# Side-chain replacements in a nanobody against an Avibacterium protein

The target was an integrase arm-type DNA-binding domain-containing protein from Avibacterium, possibly a single domain of it.

Target sequence: MARKTQQLTDTQIKKAKAGEKVISLSDGGGLYLQIELSGTKTWLFKYAKPYTKKRTNKTIGNYPTITLAQARTNHSLITQIKVQLERA

Starting nanobody, numbered sequentially along the chain: EVQLVESGGGLVQPGGSLRLSCAASGRIGDNDVMGWYRQAPGKGRELVAGIIMKDGKTGYADSVKGRFTISRDNAKNTLYLQMNSLRPEDTAVYYCAFLSIYYEDEHYYLPIYWGQGTLVTVSS

Co-folded model of the target and the binder:
């Protein structure tokens, strides 16, 4: 999963706005910030396979209540347990 | 809402054993995952062991495999960690965690719920 994907910064997040449609900003490794037309910014954790089903609930909390650093930490911790459960 | 209360930590000599308990209150349902994480001084929080509450499937960090056993009490919402052959590097605050992980390869994750932690010190 190591890529040359550029990680987000707080400045990019603070300035980011959805224009005519919902957008997603990648932080790498399956962590995304989704920006809704309303301006709401929601953290998403996505894994390798495409996910085509639309989500209808709040899954991980909103920026800035959950900071970029906290989102990264939670992403790492969830990945650790998922990997070990899948290997068993 | 889930509340978690850990117990069983203490001071133990190398080679000794401890059993940690985590009493969960509130709803524990389908596809819920619980686990033990630990945080040593000056280090990040890391996985120790996890269990799928519904079917009892387990997973372990490599550093504890063969020494630690995660288990549950089906009659109660209680999670256990049996720690054997303890080493000084096992010294940490141990946290019980509740996670809702969607099993299909879909990327849908809830916040992690944590207990307050229980200190384990392995020292001569």
């Amino acid at each position: 999963m190591a890529r040359k994907t550029q990680q987000l910064t707080d400045t990019q997040i603070k300035k980011a706005k959805a224009g005519e449609k919902v957008i997603s900003l990648s932080d790498g490794g399956g962590l995304y910030l989704q920006i809704e037309l309303s301006g709401t910014k929601t953290w998403l954790f996505k894994y390798a396979k495409p996910y085509t089903k639309k989500r209808t609930n709040k899954t991980i909390g909103n920026y800035p209540t959950i900071t970029l650093a906290q989102a990264r930490t939670n992403h790492s911790l969830i990945t650790q347990i998922k990997v070990q459960l899948e290997r068993a | 809402e889930v509340q978690l209360v850990e117990s069983g930590g203490g001071l133990v000599q190398p080679g000794g054993s401890l059993r940690l308990s985590c009493a969960a209150s509130g709803r524990i349902g389908d596809n819920d995952v619980m686990g033990w994480y630990r945080q040593a001084p000056g280090k990040g929080r890391e996985l120790v062991a996890g269990i799928i509450m519904k079917d009892g499937k387990t997973g372990y960090a490599d550093s504890v495999k063969g020494r630690f056993t995660i288990s549950r009490d089906n009659a109660k919402n209680t999670l256990y960690l049996q720690m054997n052959s303890l080493r000084p590097e096992d010294t940490a605050v141990y946290y019980c965690a509740f996670l809702s992980i969607y099993y299909e390869d879909e990327h849908y994750y809830l916040p992690i719920y944590w207990g307050q932690g229980t200190l384990v010190t392995v020292s001569s």

All structures and binding effects here were computed, not measured, and reflect how a structure prediction model rated each interface.

1. The first step made G50Y/K57Y/G59A/Y109S. In CDR2, Lys57 had hydrogen-bonded to the target's Leu85 backbone, and both glycines lay near that leucine; Tyr109 in CDR3 had grazed target Ile60 and Ile78. The variant scored below the starting design, which remained the current lead. It could not be placed reliably, so the cause was unclear.

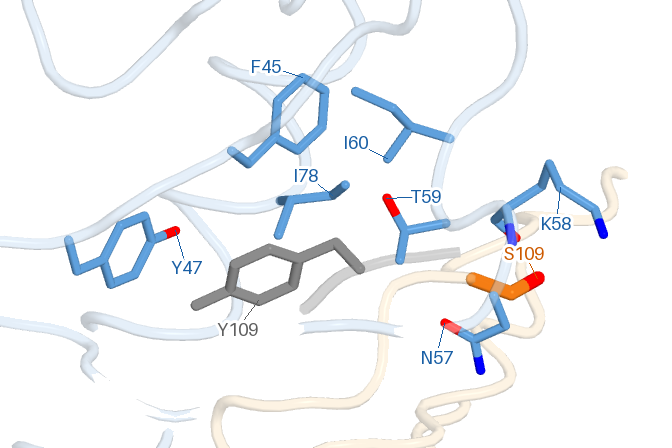
Y109S overlaid on the earlier pose near target Lys58, Thr59 and Ile60, with the old side chain gray, the new one orange and target residues blue. Dashes in these pictures mark polar contacts in a single prediction; the discussion ignores those that don't recur across predictions.

2. I101V/Y102N changed CDR3 residues that had only brushed the target's Ile78 and Lys53, respectively. The pair was predicted to be harmful and was dropped. No dependable binding position emerged, and such faint original contacts did not explain why.

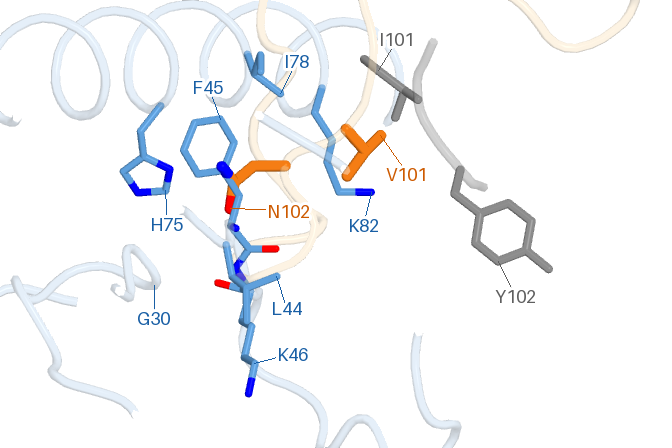
I101V/Y102N overlaid on the earlier pose, with target Phe45, Lys46 and Ile78.

3. Next came N31D/I51T/K57R/I101D. Asn31 in CDR1 had no stable partner, Ile51 and Ile101 lightly touched target Leu85 and Ile78, and Lys57 bonded to the Leu85 backbone. This scored above the starting design and became the current lead. The nanobody repositioned, with Asp31 nestled against target residues Lys49 to Thr52, hydrogen-bonding to the Tyr51 and Thr52 backbone and the Thr52 side chain. Asp101 formed a salt bridge with target Lys49 and a hydrogen bond to Tyr47. Acidic groups probably suited this lysine-rich patch, though no replacement was tested alone.

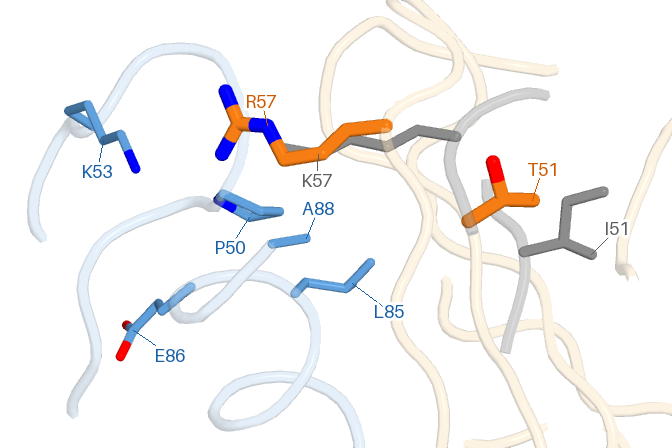
K57R and I51T with target Pro50, Lys53, Leu85 and Ala88.

4. M34L/K54Y/G59W/L99I touched all three CDRs. Lys54 had rested on the target's Tyr51 and Leu99 on Ile78 and Ile81, while Met34 and Gly59 skimmed the target helix. It scored far below the current lead and was set aside. With no trustworthy placement, crowding by the new aromatic rings was only a guess.

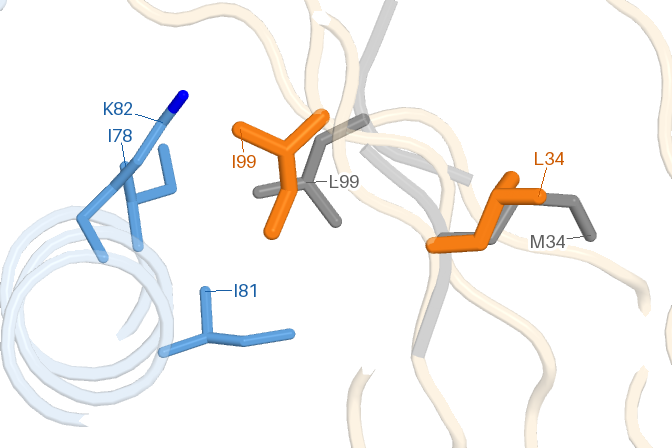
L99I and M34L with target Ile78, Ile81 and Lys82.

5. K54G/E106G removed two charged side chains: Lys54, lying against target Tyr51, and Glu106, which had no consistent contact. The result scored far above the current lead and took its place. Neither glycine touched much, but the nanobody's Tyr108 gained backbone-to-backbone hydrogen bonding with target Thr59, and Arg57 reached the target's Pro50 backbone. The flexible glycines may have let both loops settle closer.

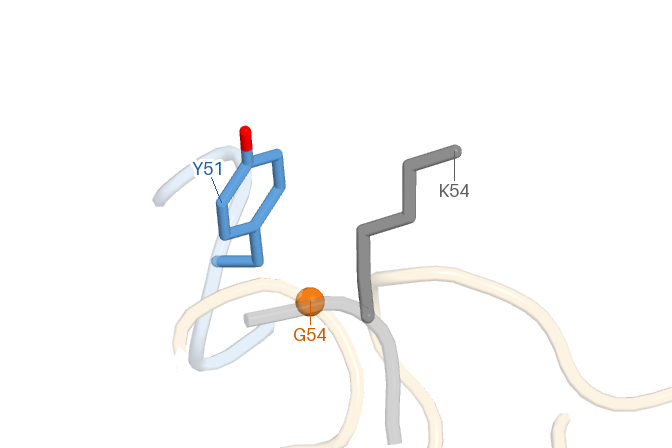
K54G beside target Tyr51.

6. In D55M/G59K, the old Asp55 had leaned on target Tyr51, and Gly59 had sat lightly by Gln84, Leu85 and Ala88. Predicted to be very harmful, the pair was not kept. Lys59 hydrogen-bonded to target Gln84, but the nanobody moved, and its Asp30, Asp31 and Met55 lost contacts around Tyr51. A long side chain at 59 may have levered it away.

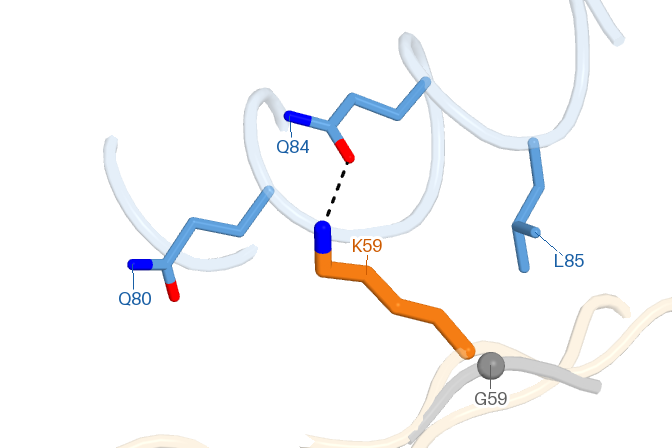
G59K with target Gln80, Gln84 and Leu85, the old binder overlaid on the new pose.

7. G35K/I52L altered Gly35, at the edge of target Ile81, and Ile52, which contacted Pro50 and Leu85. The current lead stayed, as this variant scored far below it. The model found no convincing placement; a lysine facing the hydrophobic Ile81 was one plausible problem.

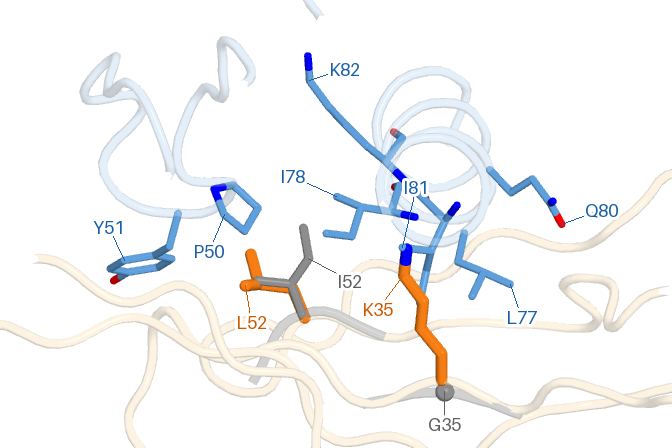
G35K/I52L overlaid on the earlier pose, with target Pro50, Tyr51 and Ile81.

8. D55S/Y109W replaced residues resting on the target's Tyr51 and Thr59, respectively. It was predicted to be helpful and became the current lead. Ser55 and Trp109 kept those contacts, Trp109 added a hydrogen bond through its backbone to target Lys58, and neighboring Tyr108 also settled against Lys58. A snugger fit of CDR3 along this strand may have outweighed a lost salt bridge between the nanobody's Asp62 and target Arg87.

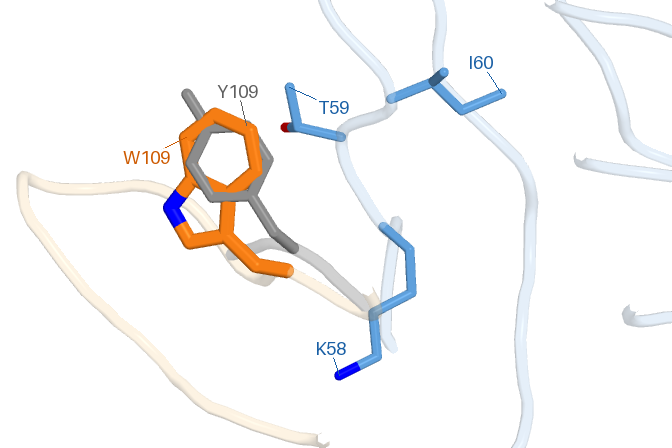
Y109W with target Lys58, Thr59 and Ile60.

9. D101G/Y108R addressed CDR3, where Asp101 now formed salt bridges with target Lys49 and Lys58, and Tyr108 lay along Thr56, Lys58 and Thr59. The variant scored far below the current lead and was discarded. Gly101 could form no salt bridge, and Arg108 retained only a backbone hydrogen bond to Thr59. Removing an acid while adding a base probably suited those lysines poorly.

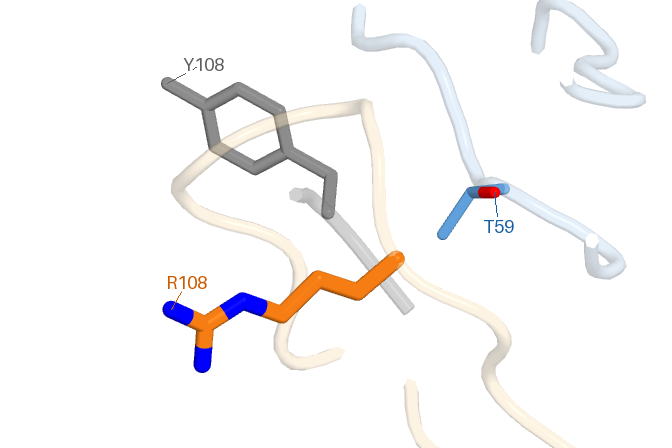
Y108R with target Thr59, the old binder overlaid on the new pose.

10. G59F/D101N changed the glycine beside target Gln84 and Leu85 and the aspartate paired with Lys49 and Lys58. This was predicted to be strongly harmful and went no further. Phe59 met the helix in an altered orientation, but the nanobody's Val33 lost target Ile81 and Leu85. Asn101 touched Lys58 without a salt bridge. Added bulk, lost charge or both could have been responsible.

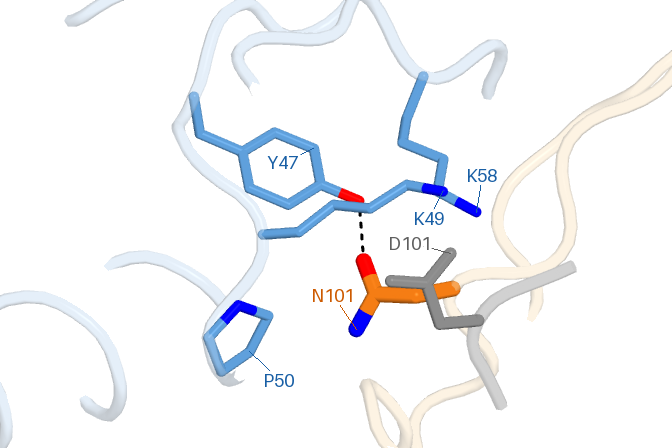
D101N with target Tyr47, Lys49, Pro50 and Lys58.

11. D30M/D31F made two CDR1 aspartates hydrophobic. Asp30 had contacted target Tyr51, and Asp31 had hydrogen-bonded into the Tyr51–Thr52 loop. Scoring far below the current lead, the variant was dropped. Neither new residue held the target steadily, and the nanobody's Asp101 lost target Lys49. The loop appeared to need a hydrogen-bond acceptor, which phenylalanine could not supply.

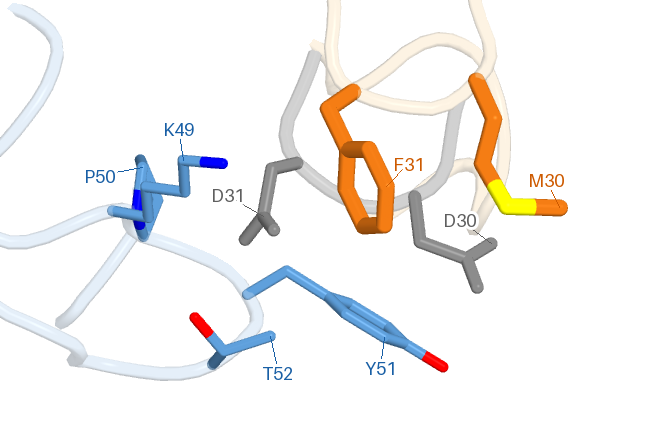
D30M/D31F with target Lys49, Pro50, Tyr51 and Thr52.

12. Before I52M/G54W/Y102D/Y108Q, Ile52 bridged target Pro50 and Leu85, Gly54 and Tyr102 grazed Tyr51 and Lys58, and Tyr108 paired with Thr59. The set was predicted to be very harmful and was not carried forward. Met52 and Trp54 reached target Tyr51, but Asp31 lost its backbone bond there, and Gln108 left Thr59. The larger residues may have displaced CDR1 while CDR3 loosened.

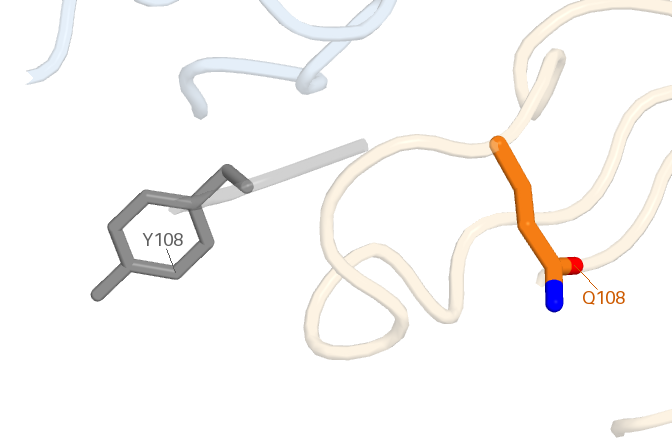
Y108Q with the old binder overlaid on the new pose and no target residue close enough to draw.

13. D31E/T51E/G54R/H107A involved Asp31 in the target's Tyr51 loop, Thr51 and Gly54 at the fringes of Leu85 and Tyr51, and His107, hydrogen-bonded to Thr59. It scored far below the current lead, which was retained. In a shifted complex, Glu31 and Arg54 bonded to target Tyr51, but the Thr52 bonds vanished and Ala107 lost Thr59. Glutamate may have been too long to mimic aspartate.

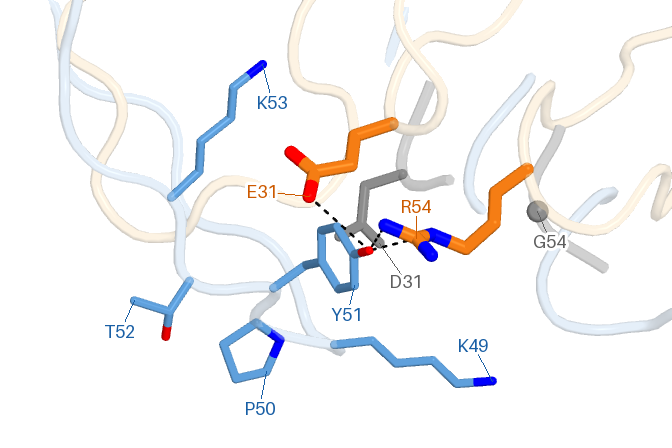
D31E and G54R with target Lys49, Pro50, Tyr51, Thr52 and Lys53.

14. L110M/I112F varied hydrophobic CDR3 residues: Leu110 had fitted against target Tyr47, Lys58 and Ile78, and Ile112 against Leu77 and Ile78. The pair was predicted to do great harm and was left out. Phe112 kept its partners, but Met110 slipped away, and the nanobody's His107 and Trp109 lost hydrogen bonds to the target strand. Shape seemed to matter as well as hydrophobicity.

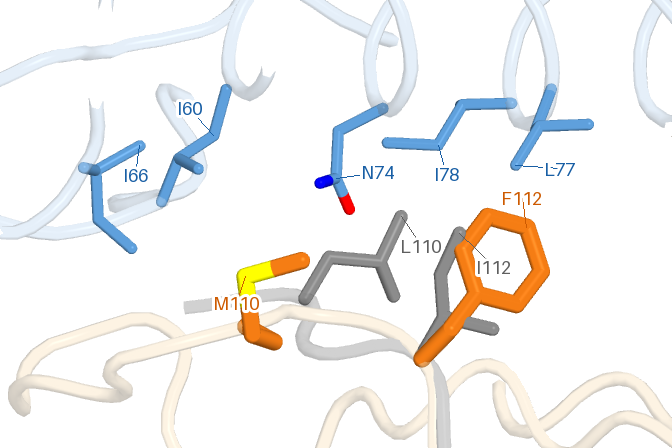
L110M/I112F with target Ile60, Asn74, Leu77 and Ile78, the old binder overlaid on the new pose.

15. V33Y/L110I changed Val33, seated on target Ile81 and Leu85, along with Leu110, which touched Tyr47, Lys58 and Ile78. This scored far below the current lead and was rejected. Tyr33 gained hydrogen bonds to target Lys82 and Glu86, and Ile110 traded Lys58 for Phe45. However, the nanobody moved, and Asp30 and Asp31 lost loop contacts, a cost the new bonds apparently did not repay.

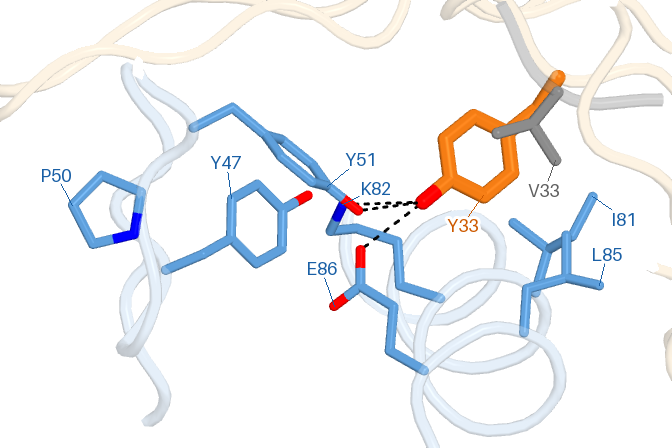
V33Y with target Ile81, Lys82, Leu85 and Glu86.

16. D101E/I112G lengthened the acid paired with target Lys49 and Lys58 and removed the side chain covering Leu77 and Ile78. It was predicted to be very harmful, leaving the current lead unchanged. Glu101 hydrogen-bonded to target Tyr47 but formed no salt bridge, Gly112 lost contact, and the nanobody's Tyr108 unpaired from Thr59. Either replacement could have unseated CDR3.

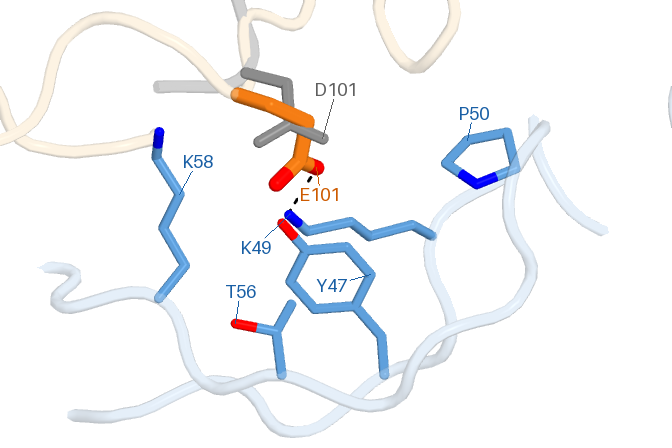
D101E with target Tyr47, Lys49 and Lys58.

The best design came from step 8 and carried N31D/I51T/K54G/D55S/K57R/I101D/E106G/Y109W. It scored far above the start, with a confidently predicted interface.

Final sequence: EVQLVESGGGLVQPGGSLRLSCAASGRIGDDDVMGWYRQAPGKGRELVAGTIMGSGRTGYADSVKGRFTISRDNAKNTLYLQMNSLRPEDTAVYYCAFLSDYYEDGHYWLPIYWGQGTLVTVSS

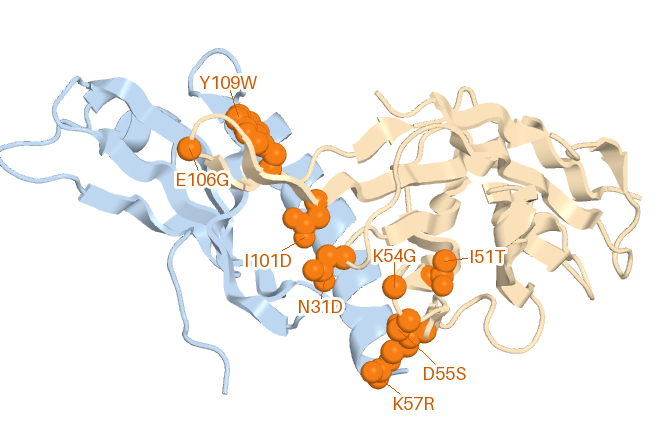
The final complex, with the target pale blue, the binder pale orange and side chains differing from the start as orange spheres.

Because replacements always came in groups, the preferences for single positions were inferences. The predictions favored short acids on the nanobody: Asp31 to hydrogen-bond into the target's Tyr51–Thr52 loop, and Asp101 to pair with Lys49 and Lys58. They also favored His107, Tyr108 and Trp109 along the target's Lys58–Thr59 strand, offering packing and hydrogen bonds.

Against the target helix from Leu77 to Leu85, the favored surface was largely hydrophobic: the nanobody's Val33, Tyr37, Leu47, Ile52, Leu110, Ile112 and Trp114, with Arg57 bonding to backbone at the helix end. Small residues were preferred at nanobody positions 54 and 55, and glycine at 59 and 106.

The predictions argued against enlarging positions 33, 35, 54 or 59, neutralizing or lengthening Asp31 and Asp101, and reshaping Ile52, Tyr108, Leu110 or Ile112. New contacts did not compensate when the hold on the target's loop or strand loosened.